Client: The target is a DUF2789 domain-containing protein from Parendozoicomonas. How does the starting minibinder sit on it?

Target: MHTSVHTLNELFSQLGLPSGDQDIHQFVKDHTLRPHTKLYKADFWTPSQSGFIKESWQDDSEWCQPIDYLDTLLRH

Starting binder: SREAEERENRLIPKELEIYKETVKIWKAAEEKIRKENKGLSEKEVMKLIKKALRAIMEEAKAEARRAQAQSAREAQ

A model of the two together, with the target as the first chain:
């Protein structure tokens, strides 16, 4: 249901990425989004990852919250 | 030192801790909204829940930005 809110760890696992807290921290340290780049357009995603992020955002899915938060973390 | 770096890498970064707490706040808010609005349809309850989630997420993102700014200062 759209009322569920997933953790960042679950998002990373869904994307097929290492999903522990230290893995997520390292990911955020290693990648930065420019102010004008939409998250799904970032060049470090695979096409599958990019598509999942884009569709989750468009569908207002239960993944929107951790995706939105990750977007914020990457703009450092 | 290498040991200090390894200890830092094992700590949960503040911005990740913020999101974990935010999920807890969201679940509590959802429960309260459903309890206080039992006479509403699921669609109407979901609208209230999503509105609360937006407010909760905006605060979480603001707090995460502050935590990242603090970390950047400490790294100089």
């Amino acid at each position: 249901m759209h009322t569920s809110v997933h953790t960042l760890n679950e998002l990373f696992s869904q994307l097929g990425l290492p999903s522990g807290d230290q893995d997520i921290h390292q990911f955020v340290k290693d990648h930065t989004l420019r102010p004008h780049t939409k998250l799904y357009k970032a060049d470090f995603w695979t096409p599958s990852q990019s598509g999942f992020i884009k569709e989750s955002w468009q569908d207002d899915s239960e993944w929107c919250q951790p995706i939105d938060y990750l977007d914020t973390l990457l703009r450092h | 030192s290498r040991e200090a770096e390894e200890r830092e890498n094992r700590l949960i970064p503040k911005e990740l801790e913020i999101y974990k707490e935010t999920v807890k706040i969201w679940k509590a808010a959802e429960e309260k909204i459903r309890k206080e609005n039992k006479g509403l349809s699921e669609k109407e309850v979901m609208k209230l829940i999503k509105k609360a989630l937006r407010a909760i997420m905006e605060e979480a993102k603001a707090e995460a930005r502050r935590a990242q700014a603090q970390s950047a200062r400490e790294a100089q």

Consultant: All structures and effects on binding here are computed predictions, not laboratory measurements. The binder uses two helices. The first runs past target Asp21, Ile24 and His25 to the loop around Val5. The second lies along the target helix spanning Gln65 to Leu73.

Client: What does Gln68Met do, in the binder's second helix?

Consultant: The modelled interface improves, and this mutant becomes the parent. Gln68 packs against target Leu73 and hydrogen-bonds to its backbone; methionine keeps only the packing. A nonpolar neighbour may suit that leucine better, though contacts also form elsewhere, including binder Glu15 with target His25.

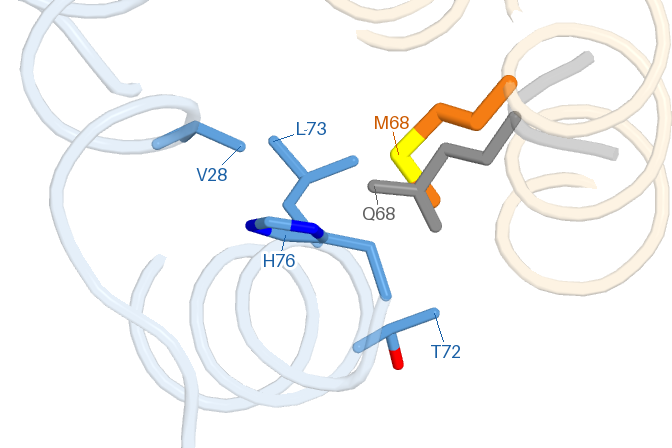
Gln68Met near target Thr72 and Leu73, with the old side chain gray, the new one orange and target residues blue. In every panel, a dashed line is a polar contact in that particular model; the text follows the consensus of the predictions, so the two can differ.

Client: And Lys61Arg, in the same helix?

Consultant: Predicted affinity is lower, so lysine stays. Both touch target Asp68 and Thr72, and arginine also reaches Tyr69, but the salt bridge to Asp68 disappears. Keeping the charge apparently does not preserve the pairing geometry.

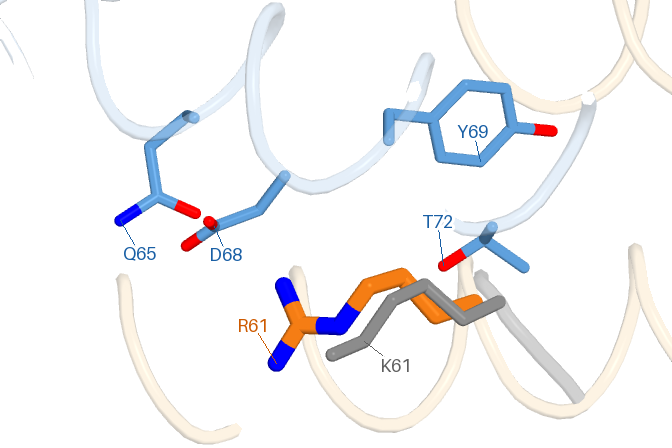
Lys61Arg with target Asp68, Tyr69 and Thr72.

Client: What about Leu53Ser, earlier in that helix?

Consultant: It scores below the parent and is dropped. Leucine rests against target Val5 and Gln65, whereas serine makes no lasting contact. It is probably too small and polar to cover the valine.

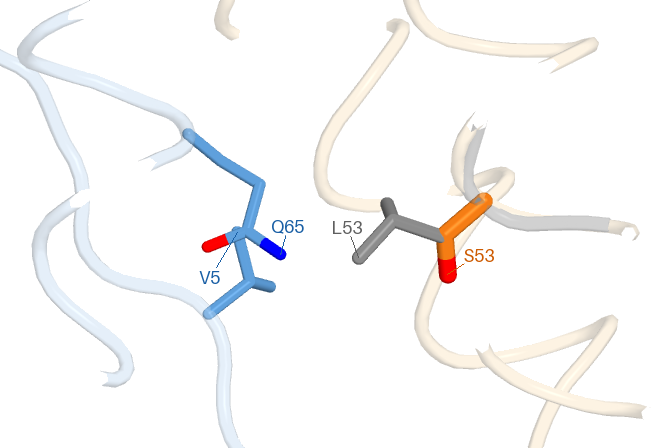
Leu53Ser with target Val5 and Gln65.

Client: How does Tyr19Ile fare, in the first helix?

Consultant: It brings a large predicted loss. Tyrosine nestles among target Thr7, Leu8, Pro66 and Tyr69 and hydrogen-bonds to the His6 backbone. With isoleucine, the binder cannot be placed reliably, so there are no new contacts to interpret. A short, branched chain may be a poor substitute for the flat ring.

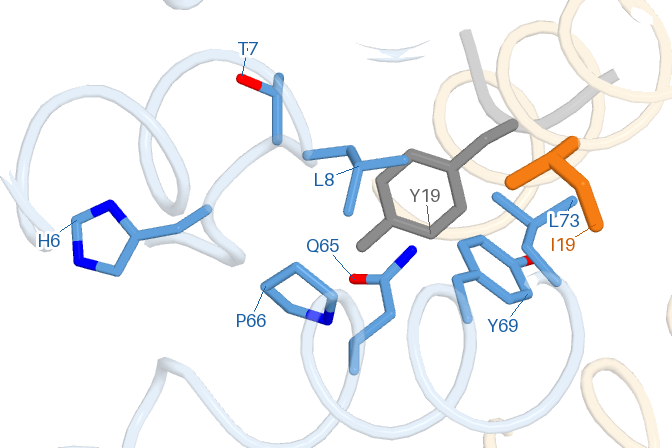
Tyr19Ile with target His6, Thr7, Leu8, Pro66 and Tyr69.

Client: And Leu16Tyr, a turn away?

Consultant: The modelled interface deteriorates sharply, and leucine remains. Tyrosine retains leucine's contacts with target Asp21 and Ile24, adding Leu8 and a hydrogen bond to Asp21. However, binder Glu15 loses its bond to target His25, and binder Tyr19 switches from the target backbone at His6 to Leu8. The extra bulk seems to unsettle the helix's fit.

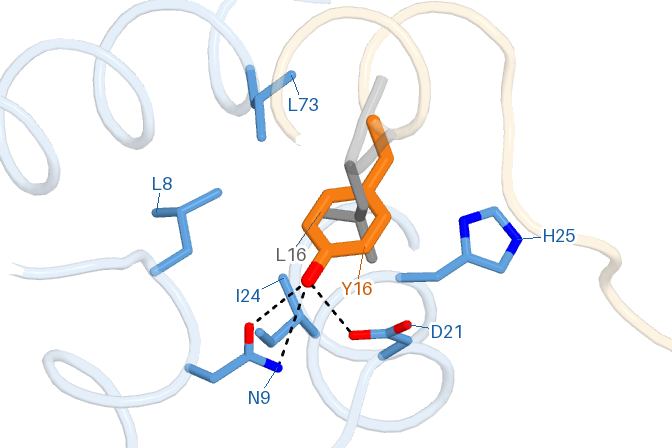
Leu16Tyr with target Leu8, Asp21 and Ile24.

Client: What happens with Pro13Asn, also in the first helix?

Consultant: Predicted affinity is higher, making this the new parent. Proline leans on target His25, while asparagine hydrogen-bonds to it. Binder Glu5 and Asn9 now engage target Lys29, although some nearby contacts vanish. The benefit could come from the new bond or from removing a proline, which tends to bend helices.

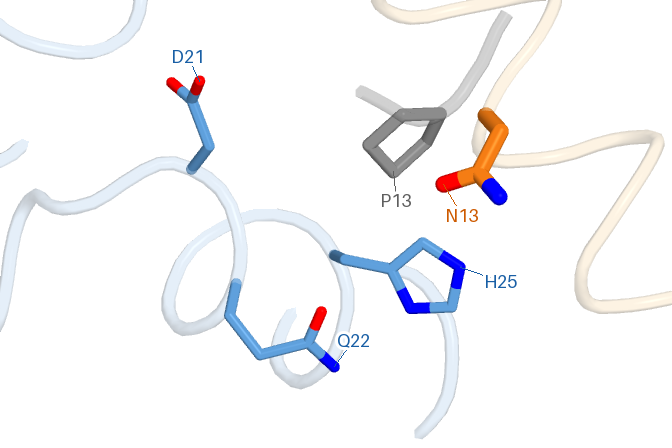
Pro13Asn with target Asp21, Gln22 and His25.

Client: How about Trp26Tyr, further along that helix?

Consultant: It scores level with the parent and is not adopted. Tryptophan touches target Thr3 and Val5, and tyrosine only Val5. The larger ring's extra reach appears to add little.

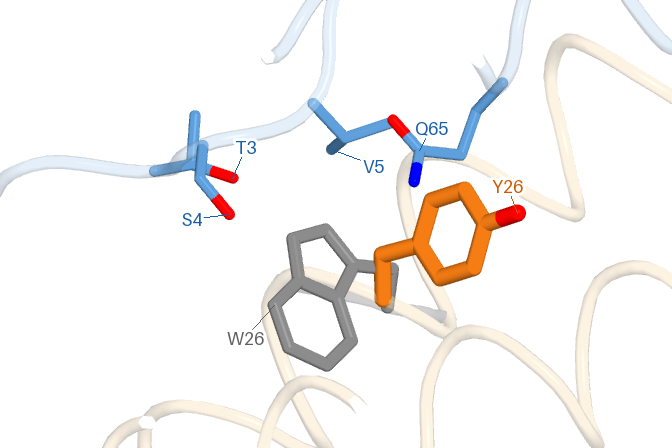
Trp26Tyr with target Thr3 and Val5.

Client: What does Tyr19Phe do?

Consultant: Predicted affinity is about unchanged, so tyrosine stays. Without the hydroxyl, the bond to target His6 goes, but the ring keeps its packing partners and adds Gln65. That suggests the ring matters more than the bond.

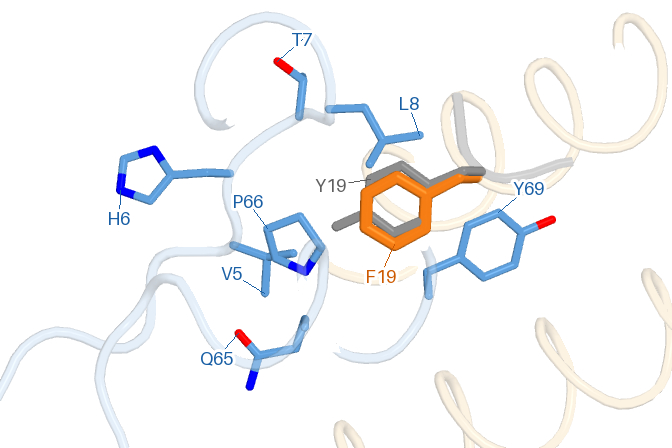
Tyr19Phe with target His6, Leu8, Gln65, Pro66 and Tyr69.

Client: And Trp26Met?

Consultant: This is a predicted gain, and it is carried forward. Methionine keeps target Val5 and trades Thr3 for Gln65. Binder Lys27 now meets Val5 too, and binder Glu30 hydrogen-bonds to the backbone of target Ser4. A slim, flexible chain may let the loop settle closer than either ring does.

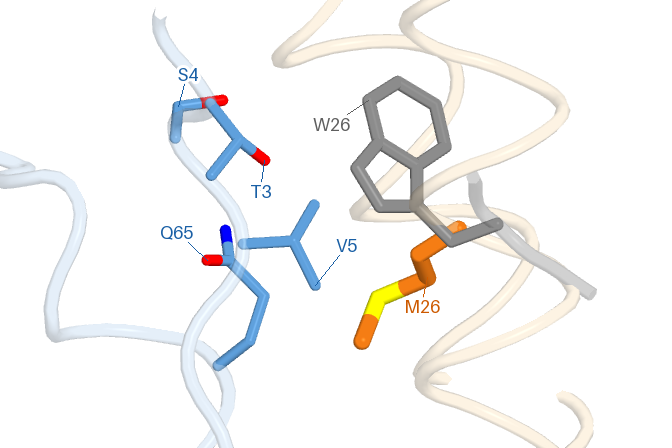
Trp26Met with target Thr3, Ser4, Val5 and Gln65.

Client: What comes of Leu16Thr?

Consultant: The modelled interface holds steady, and the parent stands. Leucine by now lies against target Ile24 and His25, while threonine merely grazes Leu73. This position seems to tolerate lost packing better than added bulk.

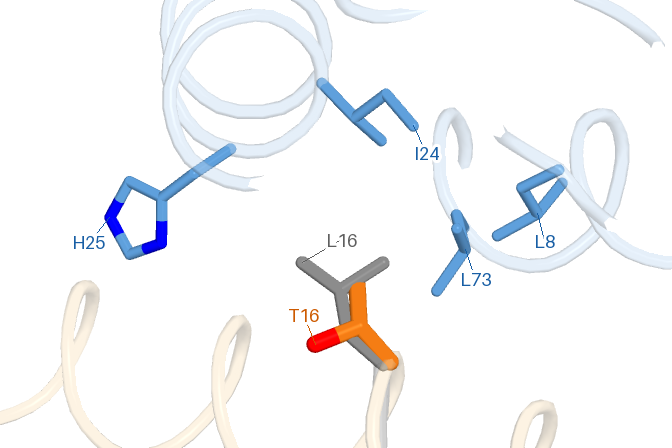
Leu16Thr with target Ile24, His25 and Leu73.

Client: And Tyr19His?

Consultant: The mutant scores about even and is not kept. Histidine still fits against target Thr7, Leu8 and Tyr69, loses Pro66, and hydrogen-bonds to the backbone of Leu8 instead of His6. Even a smaller, more polar aromatic ring seems adequate.

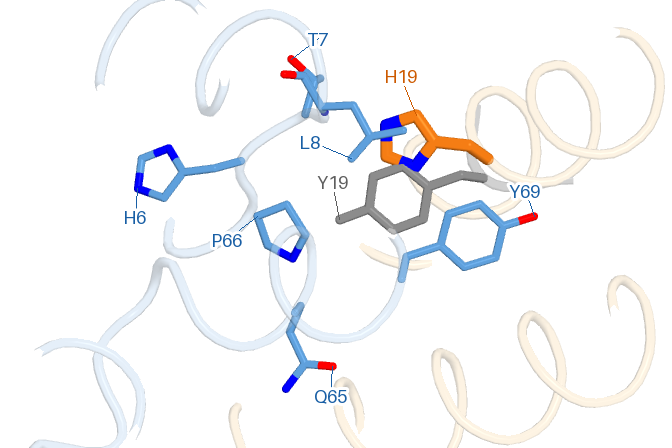
Tyr19His with target His6, Thr7, Leu8 and Tyr69.

Client: What about Glu5Asp, near the start of the first helix?

Consultant: There is no clear predicted gain or loss, so glutamate stays. Its salt bridge to target Lys29 disappears with the shorter aspartate, which finds no steady partner. That bridge may be worth little, as is common for pairs exposed to water.

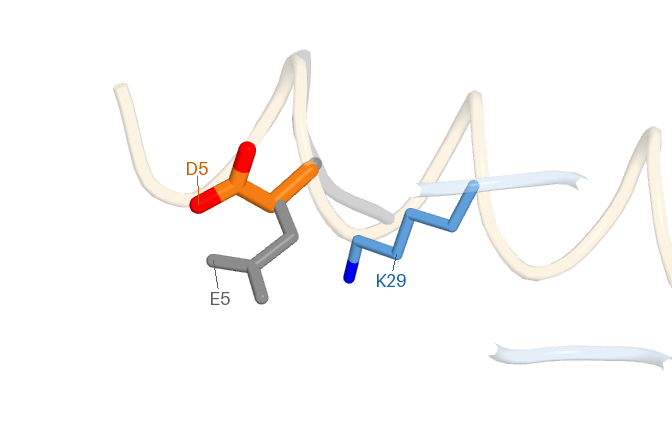
Glu5Asp with target Lys29.

Client: And Glu5Ile?

Consultant: Predicted affinity again hardly moves, leaving the parent in place. Isoleucine cannot form the salt bridge and only brushes target Lys29, so the negative charge looks dispensable.

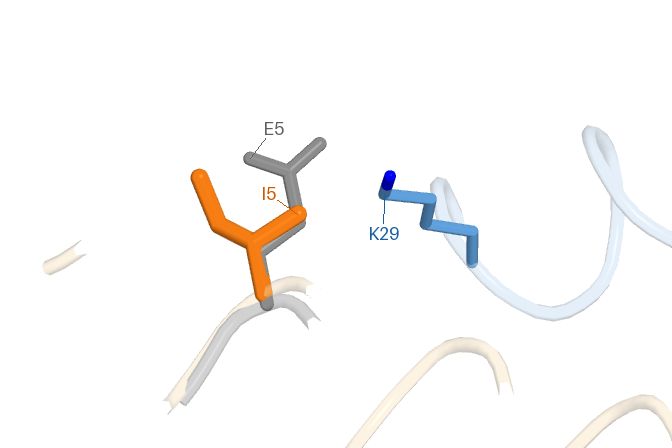
Glu5Ile with target Lys29.

Client: How does Ile12Glu fare, in the same helix?

Consultant: The modelled interface deteriorates, so isoleucine is retained. It covers target His25, Val28 and Lys29. Glutamate adds a hydrogen bond to His25 and a salt bridge to Lys29 but gives up Val28, and binder Leu16 slips off target Ile24. The polar bonds probably fail to repay the lost hydrophobic packing and the cost of stripping water from a charge.

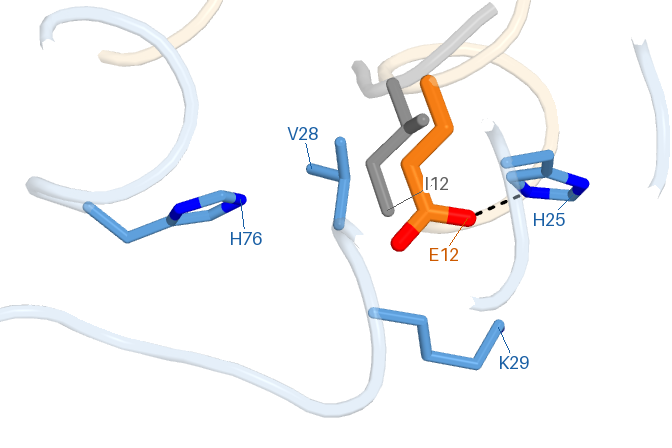
Ile12Glu with target His25, Val28 and Lys29.

Client: What about Arg34Leu, toward the end of the first helix?

Consultant: It scores much like the parent and is set aside. Arginine scarcely reaches target His2, and leucine has no stable contact, so there is apparently little to lose.

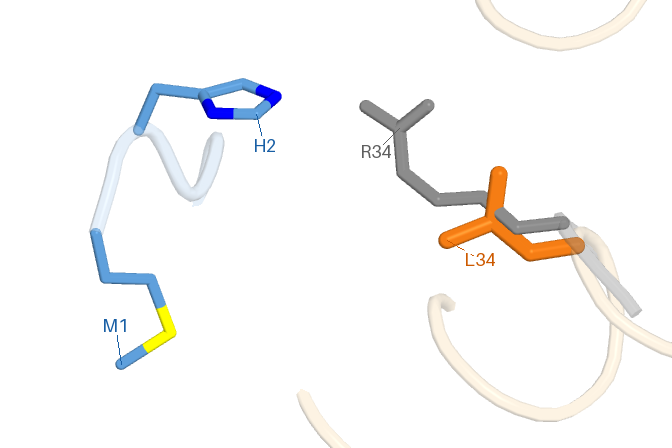
Arg34Leu with target Met1 and His2.

Client: And Glu5Gln?

Consultant: Predicted affinity stays similar, and the parent is unchanged. The neutral amide replaces the salt bridge to target Lys29 with a hydrogen bond, consistent with an undemanding position.

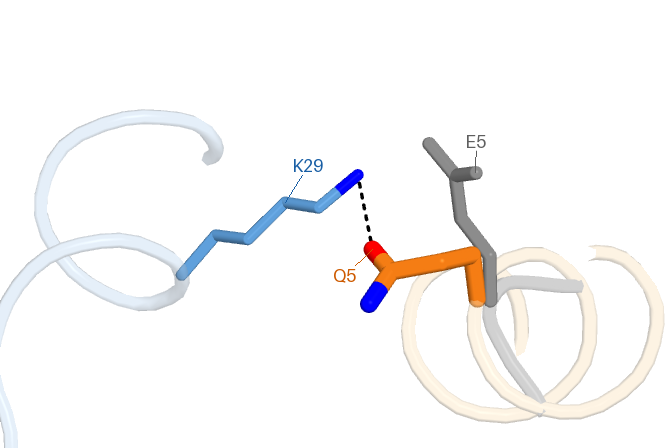
Glu5Gln with target Lys29.

Client: What does Glu8Leu do, a turn further on?

Consultant: The modelled interface is no better or worse, so the change is not taken up. Glutamate skims target Lys29 and His76, whereas leucine settles against His76. Binder Leu16 meanwhile loses target Ile24, which may cancel any benefit.

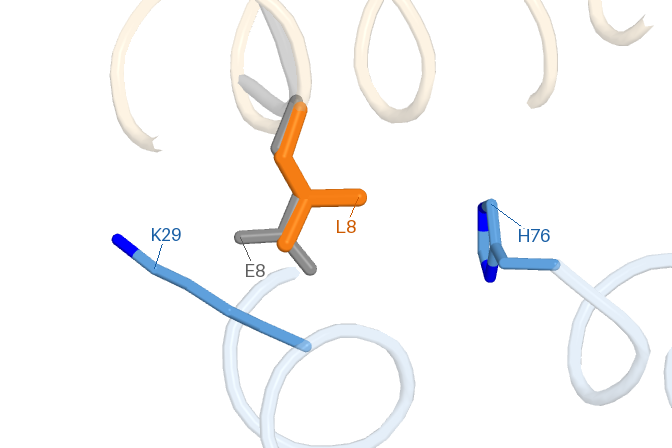
Glu8Leu with target Lys29 and His76.

Client: And Tyr19Lys?

Consultant: It scores far below the parent and is discarded. Lysine keeps only target Tyr69, through packing and a backbone hydrogen bond, abandoning His6, Thr7, Leu8 and Pro66. Binder Leu16, Ile18 and Val23 also lose contacts. A charged, flexible chain presumably cannot fill the ring's largely nonpolar site.

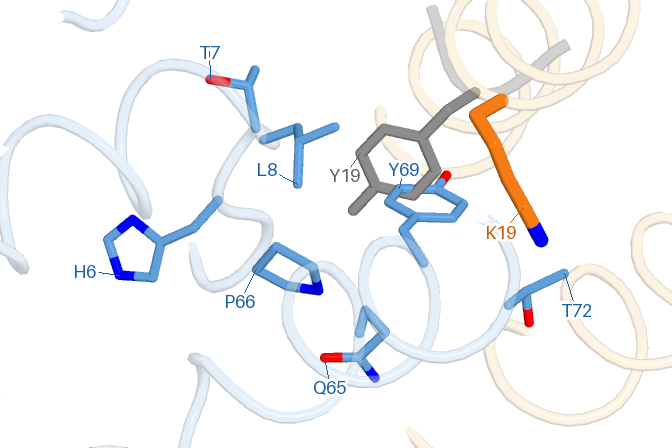
Tyr19Lys with target Thr7, Leu8, Pro66 and Tyr69.

Client: Which design is best overall?

Consultant: The one combining Gln68Met, Pro13Asn and Trp26Met. Its predicted affinity is far higher than the starting binder's, and its interface is modelled with confidence.

Final binder: SREAEERENRLINKELEIYKETVKIMKAAEEKIRKENKGLSEKEVMKLIKKALRAIMEEAKAEARRAMAQSAREAQ

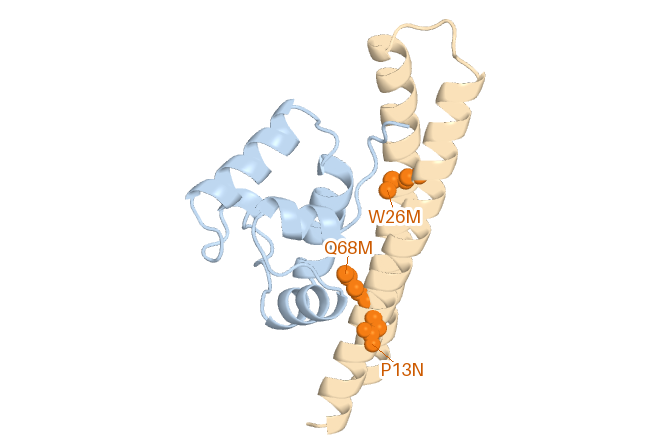
The final complex, with the target pale blue, the binder pale orange and the changed side chains as orange spheres.

Client: So what does this target want from a binder?

Consultant: The predictions favor an aromatic ring at binder position 19, against target Thr7, Leu8 and Tyr69. Tyrosine, phenylalanine and histidine all serve. They also favor hydrophobic side chains around it: isoleucine at 12 on target Val28, methionine at 26 and leucine at 53 on Val5, and methionine at 68, which ends up against Thr72 and His76. The preferred polar partners are asparagine at 13 for target His25 and lysine at 61 for Asp68. Binder positions 5, 8 and 34 tolerate the changes tried.

The predictions argue against isoleucine or lysine at 19, bulky tyrosine at 16, glutamate at 12, serine at 53 and arginine at 61. In these models, an extra hydrogen bond or salt bridge is a poor trade when it disturbs the surrounding fit.